# Nanobody swaps against a P pilus assembly/Cpx pathway protein

The target is the P pilus assembly/Cpx signaling pathway periplasmic inhibitor/zinc-resistance associated protein of Acidobacteriales bacterium 59-55.

Target sequence: MSSKLNLTDDQKAKITPIIADRQTQMRALMADTSGRRLRKARKAKSIMSDSDKKIQAVLTSDQRKTYAQMKEQRKEQLQERRQQHAGSDMQ

Starting nanobody, numbered sequentially along the chain: EVQLVESGGGLVQPGGSLRLSCAASGYTDSIFYTGWYRQAPGKGREFVAAILNNGITVYADSVKGRFTISRDNSKNTVYLQMNSLRAEDTAVYYCAAVEGIFFAGDYWGQGTQVTVSS

Structure prediction before any mutation:
Amino acid sequence: MSSKLNLTDDQKAKITPIIADRQTQMRALMADTSGRRLRKARKAKSIMSDSDKKIQAVLTSDQRKTYAQMKEQRKEQLQERRQQHAGSDMQ
Amino acid sequence: EVQLVESGGGLVQPGGSLRLSCAASGYTDSIFYTGWYRQAPGKGREFVAAILNNGITVYADSVKGRFTISRDNSKNTVYLQMNSLRAEDTAVYYCAAVEGIFFAGDYWGQGTQVTVSS
Repeated sequence: MSSKLNLTDDQKAKITPIIADRQTQMRALMADTSGRRLRKARKAKSIMSDSDKKIQAVLTSDQRKTYAQMKEQRKEQLQERRQQHAGSDMQ
Repeated sequence: EVQLVESGGGLVQPGGSLRLSCAASGYTDSIFYTGWYRQAPGKGREFVAAILNNGITVYADSVKGRFTISRDNSKNTVYLQMNSLRAEDTAVYYCAAVEGIFFAGDYWGQGTQVTVSS
């Protein structure tokens, strides 16, 4: 990781339960077989958006700039992995 | 690929103690925290405790002062020492490893049952 948030110990302690709550909500959503696929996708996006807002509230303005760069880099990495996986038939 | 295996669950009387272990393989520097969740019958899974790479620990309010999370890096193992157990602590306990603060891969163990009963 070339970018780093340099979180303080206090910030790490505050962010950890935000992430934990996100993970419990996502797991409950993935376990739910009753909803339609599009409705589940919208709820997943809402869960991620809510946690993202809470995380940013813990960060300084400089950290939020770095956070945005890390988010963009992560999206690019995931897109590259999906393209490589989709292009590698019979793996 | 992180793999997690829990052990140490069992039946214990109220006020008793248990120590859970979570052995990890494939552990990477990208892990933000390793920790414990629990799920009681008919309830959602809830956070219990976490230990971060720098050694910071975080606890749910319901377990503060009774549970202690620790790590032995030489064994890639995270422990949960559970003291002063109550009936409300009865649950399946799951180890989890969470990569980065973004939505990325998360890894879960199979769970170990803890039952607190007279």

Every structure and binding outcome here comes from prediction, not measurement.

## Step 1

What do V58L, G100M and D106Y do to the starting nanobody?

Result: Computed binding goes down sharply, and the variant cannot be placed reliably. Originally, V58 in CDR2 rests against target A13 and T16, while in CDR3, G100 grazes target I19 and D106 hydrogen-bonds to target Q23. All three replacements are larger, so crowding is plausible. The start remains the working design.

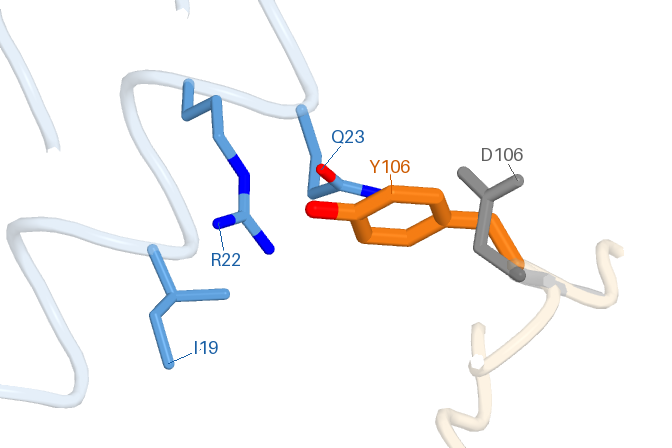
D106Y near target I19, R22 and Q23, overlaid on the earlier pose, with the old side chain gray, the new one orange and target residues blue. These views use one predicted model apiece and draw its polar contacts as dashes; the text goes by what most predictions agree on, which may be fewer bonds.

## Step 2

How does the nanobody fare with F32M, L52F and I101V?

Result: It ranks far lower, with no dependable pose. In the working design, F32 in CDR1 covers target I15 and I19, and L52 in CDR2 lies along target K12. I101 meets target I19 and Y67, and its backbone hydrogen-bonds to target R22. Reshaping these hydrophobic side chains may spoil their fit.

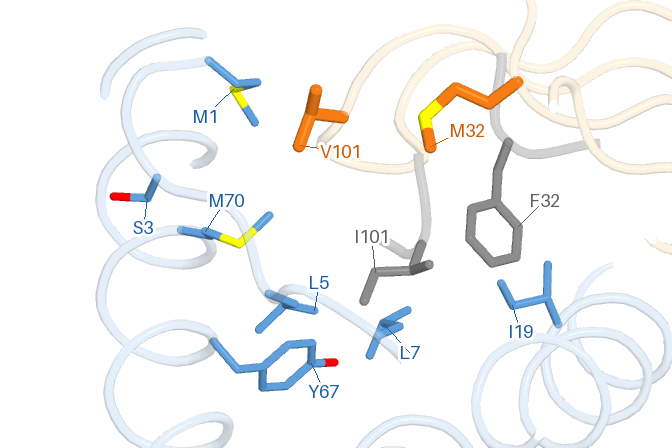
I101V and F32M near target L5, L7, I19 and Y67, overlaid on the earlier pose.

## Step 3

What happens with N54P, V98I and D106W?

Result: These swaps are predicted to impair binding severely, and the binding position becomes uncertain. Proline cannot reproduce N54's hydrogen bond to target D9, and tryptophan removes the carboxylate that bonds to target Q23. V98 only brushes target I19 and Q23, so the two lost polar groups are the more obvious suspects.

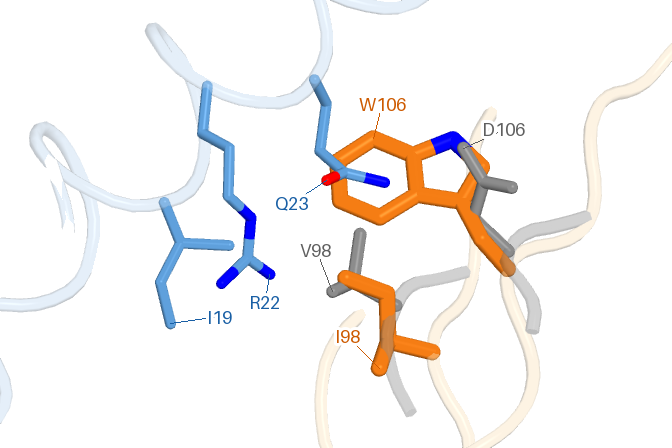
D106W and V98I near target I19, R22 and Q23, overlaid on the earlier pose.

## Step 4

What is the effect of L52I, N54I and D106L?

Result: The variant is a much poorer predicted binder and has no trustworthy pose. The side chains that hydrogen-bond to target D9 and Q23 both become hydrocarbons, which cannot form such bonds. Isoleucine also branches closer to the backbone than L52, possibly altering the fit against target K12.

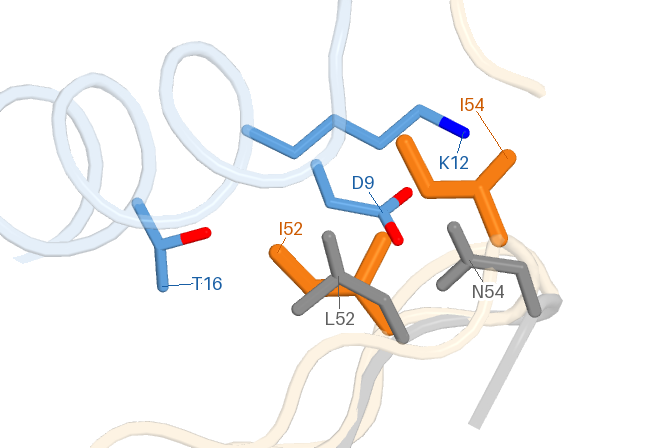
N54I and L52I near target D9, K12 and T16, overlaid on the earlier pose.

## Step 5

How do N54E and I56K in CDR2 combine with F102W in CDR3?

Result: The combination is inferior by the score. E54 trades the hydrogen bond to target D9 for a salt bridge with target K12, while K56 still touches D9 but loses K12. F102 spans target Y67, M70 and K71, whereas W102 reaches only M70. The lost packing may outweigh the new charge pair.

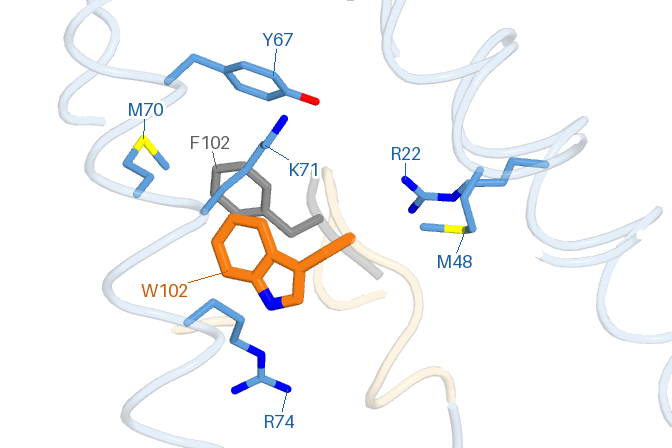
F102W near target Y67, M70, K71 and R74.

## Step 6

What follows from Y33F in CDR1 with F102L and F103G in CDR3?

Result: Computed binding goes up, and this variant becomes the working design. Without the tyrosine hydroxyl, F33 keeps target T16 and I19 and adds A20, a largely nonpolar patch. L102 retains target Y67, M70 and K71. G103 gives up the phenylalanine's contacts with target M26 and M48 and only skims R22 and R74.

Elsewhere, binder V98 now presses against target I19, and binder D106 against target Q23. A slimmer CDR3 may settle more closely, though no swap can be credited alone.

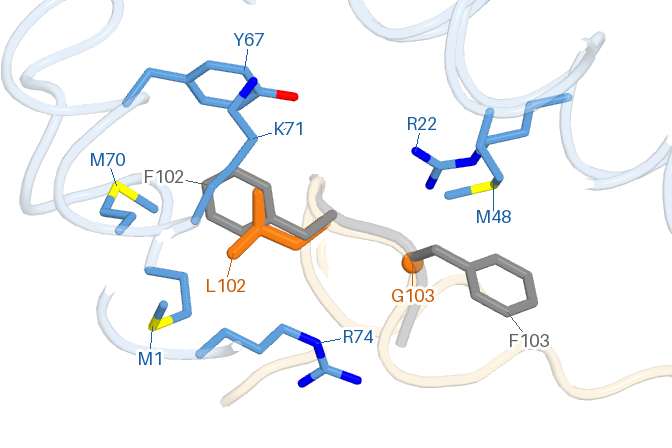
F102L and F103G near target R22, M48, Y67, M70, K71 and R74.

## Step 7

Where do F33V, A97T and I101A leave the design?

Result: It ranks far lower and cannot be positioned with confidence. F33 covers target T16, I19 and A20, and I101 touches target L5, I19 and Y67. Shrinking both probably leaves gaps around I19. A97, in CDR3, has only a marginal contact with target Q23 before the swap.

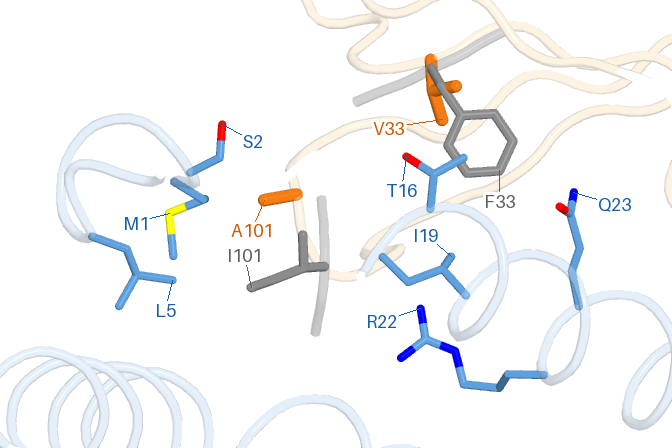
I101A and F33V near target L5, T16, I19 and R22, overlaid on the earlier pose.

## Step 8

What about F33A with N54W?

Result: The pair is predicted to impair binding greatly, leaving the pose unresolved. Alanine removes the ring that covers target T16, I19 and A20. N54 only grazes target D9 and K12 in the working design, and tryptophan may be too bulky there. Either change could be responsible.

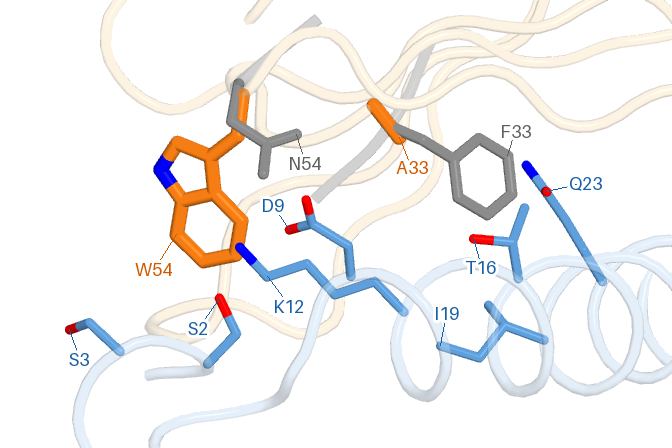
N54W and F33A near target D9, K12, T16 and I19, overlaid on the earlier pose.

## Step 9

How does the design respond to I56L in CDR2 and A104Q in CDR3?

Result: It is a better predicted binder, and both swaps enter the working design. L56 lies against target D9 and K12, just as isoleucine does. A104 hardly reaches target R74, but the longer glutamine rests against it, offering a neutral, polar neighbor to the arginine. That contact may explain the gain, although the swaps are not tested separately.

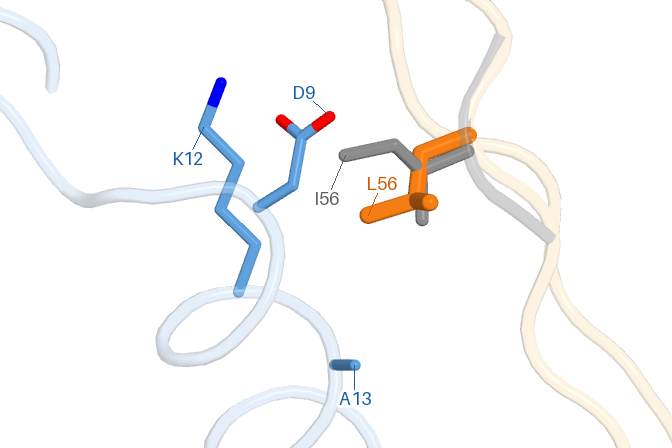
I56L near target D9, K12 and A13.

## Step 10

What do L52V and V98I change?

Result: Computed binding goes down. V52 still meets target K12, and I98 still meets target I19 and Q23. Binder F32, N53 and N54 gain contacts with target K12, including a hydrogen bond from N53, while binder V58 loses target A13. These contacts do not readily explain the decline.

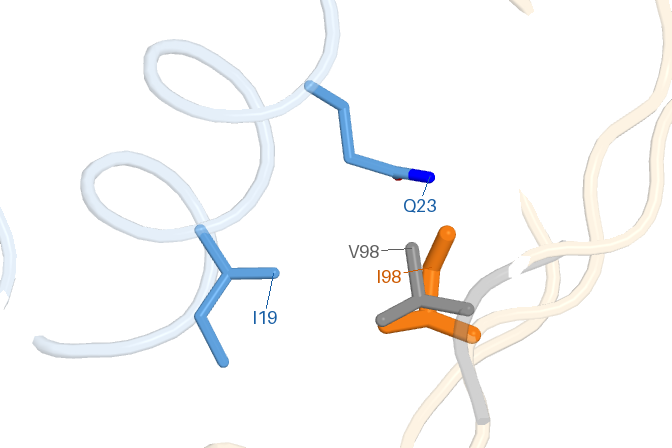
V98I near target I19 and Q23.

## Step 11

What comes of L56R, L102F and G103D?

Result: The variant is far inferior by the score. R56 forms a salt bridge with target D9 but loses leucine's contact with target K12. D103 forms another with target R74, where glycine has only glancing contacts. F102 keeps target Y67, M70 and K71 and adds R74.

The contacts look favorable and leave the drop unexplained. Exposed salt bridges often repay little of the cost of shedding water, and losing glycine may strain the loop.

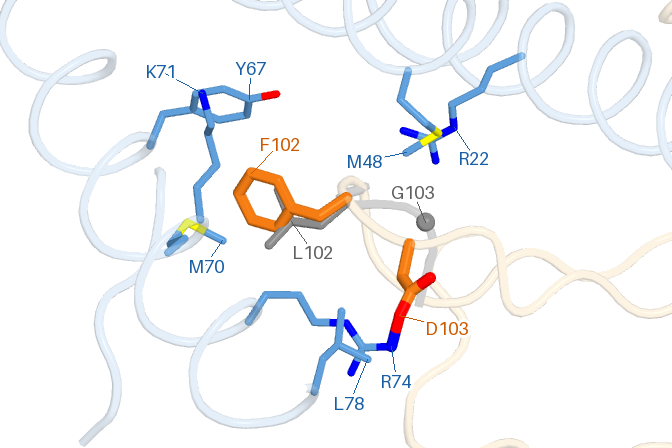
L102F and G103D near target R22, Y67, M70, K71 and R74.

## Step 12

How does the nanobody do with A50R, Q104K and D106Y?

Result: It is a far poorer predicted binder, and no reliable pose emerges. A50 in CDR2 lightly touches target T16, where arginine may lack room. Lysine puts a positive charge at the position that meets target R74, and tyrosine adds bulk beside target Q23. Crowding and repulsion could both contribute.

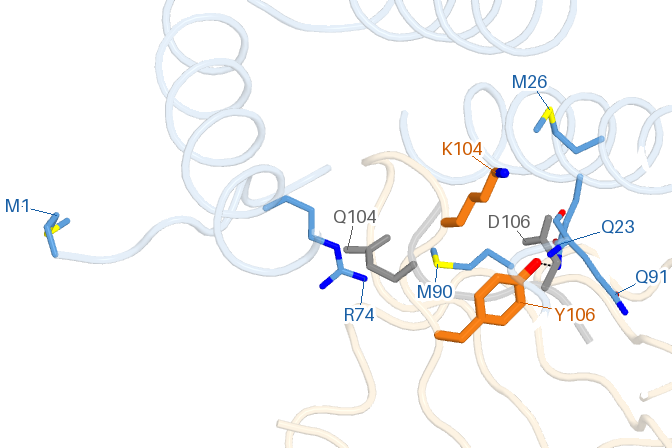
Q104K and D106Y near target Q23, M26 and R74.

## Step 13

What is the outcome of L56F, I101T and D106Y?

Result: Computed binding falls steeply. F56 moves from target D9 and K12 to A13. The smaller, more polar T101 touches target L7, losing I19, Y67 and the backbone bond to R22. Y106 stays against target Q23.

Binder V58 picks up target P17, but binder F32 loses target L7, binder F33 loses target I19, and framework Y37 loses its hydrogen bond to target Q23. The nanobody appears to slip off its hydrophobic seat.

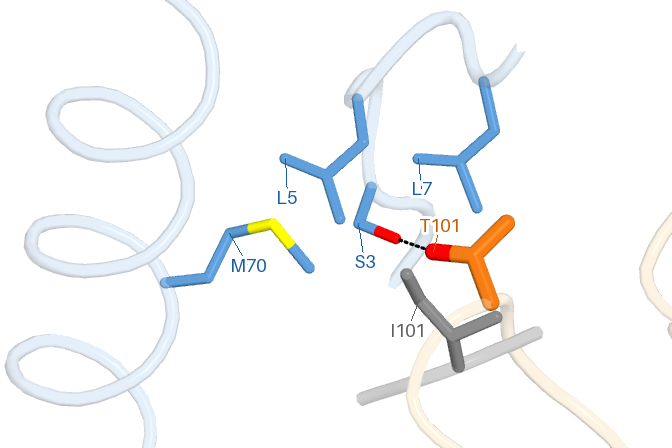
I101T near target S3, L5, L7 and M70, with the old binder overlaid on the new pose.

## Step 14

What happens when L56F accompanies I101S and L102A?

Result: The variant ranks much lower and adopts a different pose. F56 leaves target D9 and K12 for R22 and M48. S101 merely brushes target L38, and A102 has no lasting partner. Trimming both CDR3 side chains plausibly removes the anchor at target I19, Y67, M70 and K71.

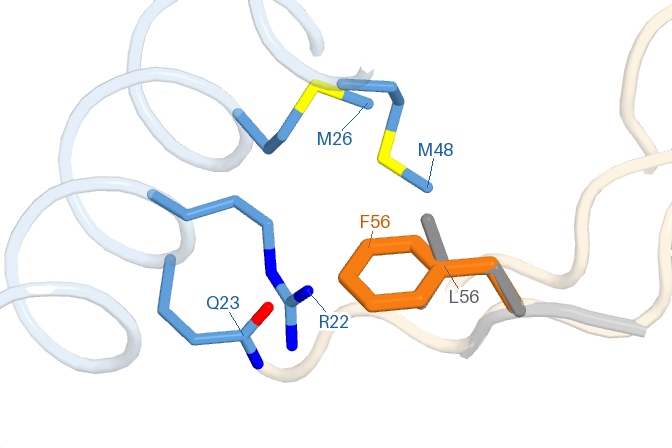
L56F near target R22, Q23, M26 and M48, with the old binder overlaid on the new pose.

## Step 15

What do V98M, I101L and Y107W, all in CDR3, bring?

Result: They are predicted to impair binding. L101 preserves isoleucine's contacts with target I19, Y67 and R22. However, M98 only skims target I19 and Q23, where valine sits firmly, and W107 loses tyrosine's faint contact with Q23.

In the framework, binder R45 gains target R27 and a backbone hydrogen bond with target T24, while binder Y37 loses T24. Binder F33 also loses target A20. Looser central packing may account for the decline.

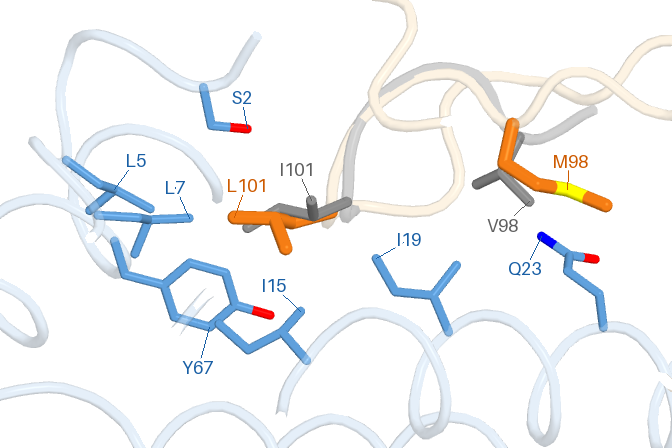
I101L and V98M near target I15, I19, Q23 and Y67.

## Step 16

How do F33M, L102F and D106T perform together?

Result: The design is inferior by the score. M33 keeps target T16, I19 and A20, and T106 hydrogen-bonds to target Q23, which D106 simply rests against. F102 keeps leucine's partners and adds target M1 and a backbone bond to target R22.

Yet binder F32 loses target L7 and I15, and binder Y37 loses its bond to target Q23. These indirect losses may cost more than the additions supply.

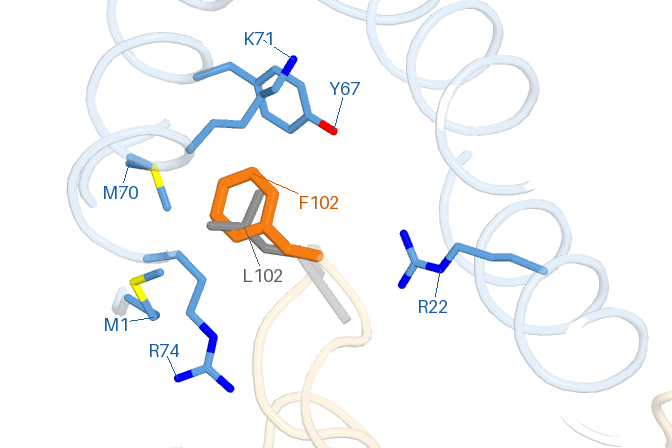
L102F near target M1, R22, Y67, M70 and K71.

## Step 17

What is predicted for L52Y, I101D and L102T?

Result: Computed binding drops heavily, with no credible placement on the target. Aspartate puts a charge where I101 meets target I19 and Y67, and threonine offers less nonpolar surface than L102 to target Y67, M70 and K71. Both changes probably weaken this hydrophobic patch. Tyrosine also adds bulk beside target K12.

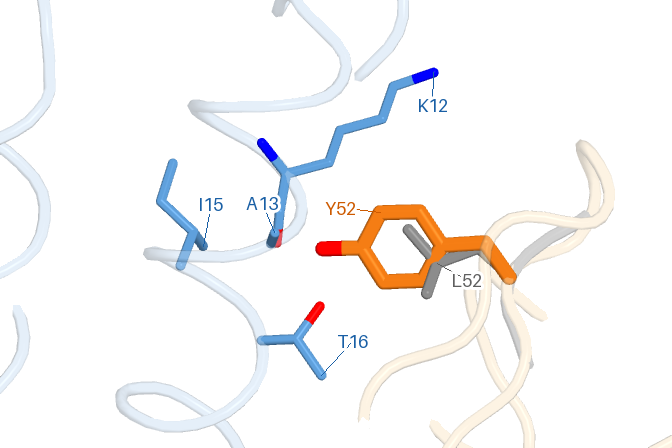
L52Y near target K12, A13, I15 and T16, overlaid on the earlier pose.

## Step 18

What is the effect of L56P and A96P?

Result: The variant ranks far lower, and its pose is uncertain. L56 lies against target D9 and K12, while A96, at the base of CDR3, only grazes target Q23. Proline restricts the backbone and lacks an amide hydrogen, so either swap could distort the nanobody itself.

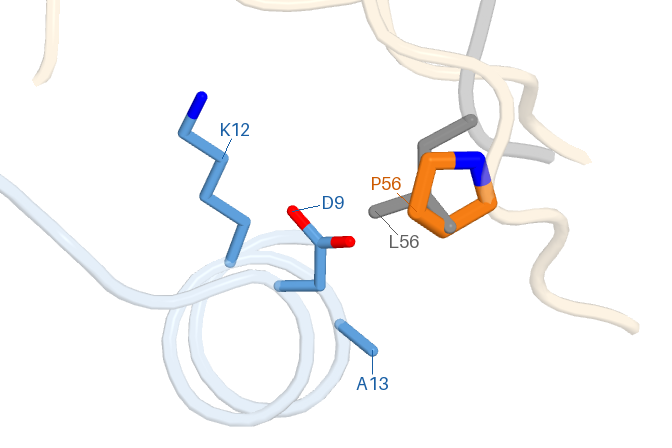
L56P near target D9, K12 and A13.

## Step 19

How do S30N and T34I in CDR1 work with A96G?

Result: The swaps are predicted to improve binding and join the working design. Binder positions 30 and 34 have no persistent target contact before or after, and G96 grazes target Q23 as alanine does. Direct contacts do not explain the gain, which might come from how the loops are supported.

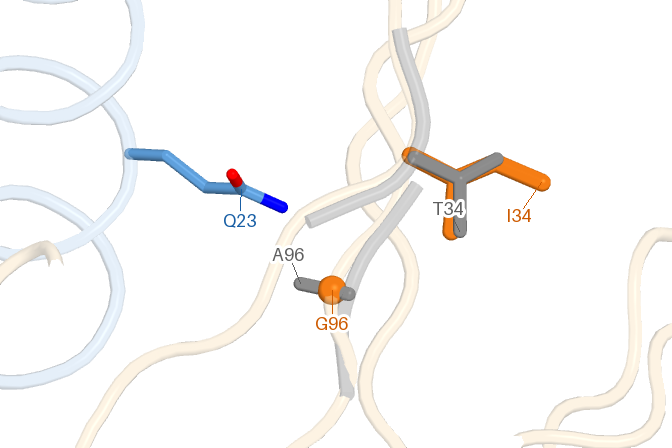
A96G and T34I with target Q23.

## What does this target want from a binder?

The best design comes from step 19 and carries S30N, Y33F, T34I, I56L, A96G, F102L, F103G and A104Q. It ranks far higher than the start, with a confidently predicted interface.

Final sequence: EVQLVESGGGLVQPGGSLRLSCAASGYTDNIFFIGWYRQAPGKGREFVAAILNNGLTVYADSVKGRFTISRDNSKNTVYLQMNSLRAEDTAVYYCGAVEGILGQGDYWGQGTQVTVSS

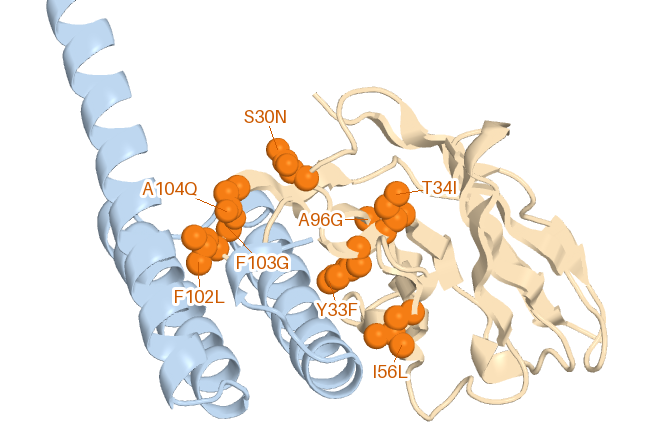
The final complex, with the target pale blue, the binder pale orange and side chains that differ from the start as orange spheres.

The predictions favor hydrophobic cover for target I15, T16, I19 and A20, supplied by binder F32, F33, F47, V98 and I101. Binder I101 and L102 extend it across target Y67, M70 and K71, with the I101 backbone bonded to target R22. Beside them, flexible G103 and a neutral Q104 against target R74 are favored.

Target Q23 is the polar hub, hydrogen-bonding to binder Y37 and the backbones of A97 and Y107, and touching D106 and W108. Around target D9, K12 and A13, the predictions favor medium aliphatic side chains at binder positions 52, 56 and 58, with N54 bonded to D9.

Since every swap comes in a group, the cautions are tentative. The predictions disfavor small or polar residues at binder positions 101 and 102, small ones at 33, bulky ones at 106, and prolines at 54, 56 or 96. They also give no support to trading packing for salt bridges, as both variants that add such bridges rank lower.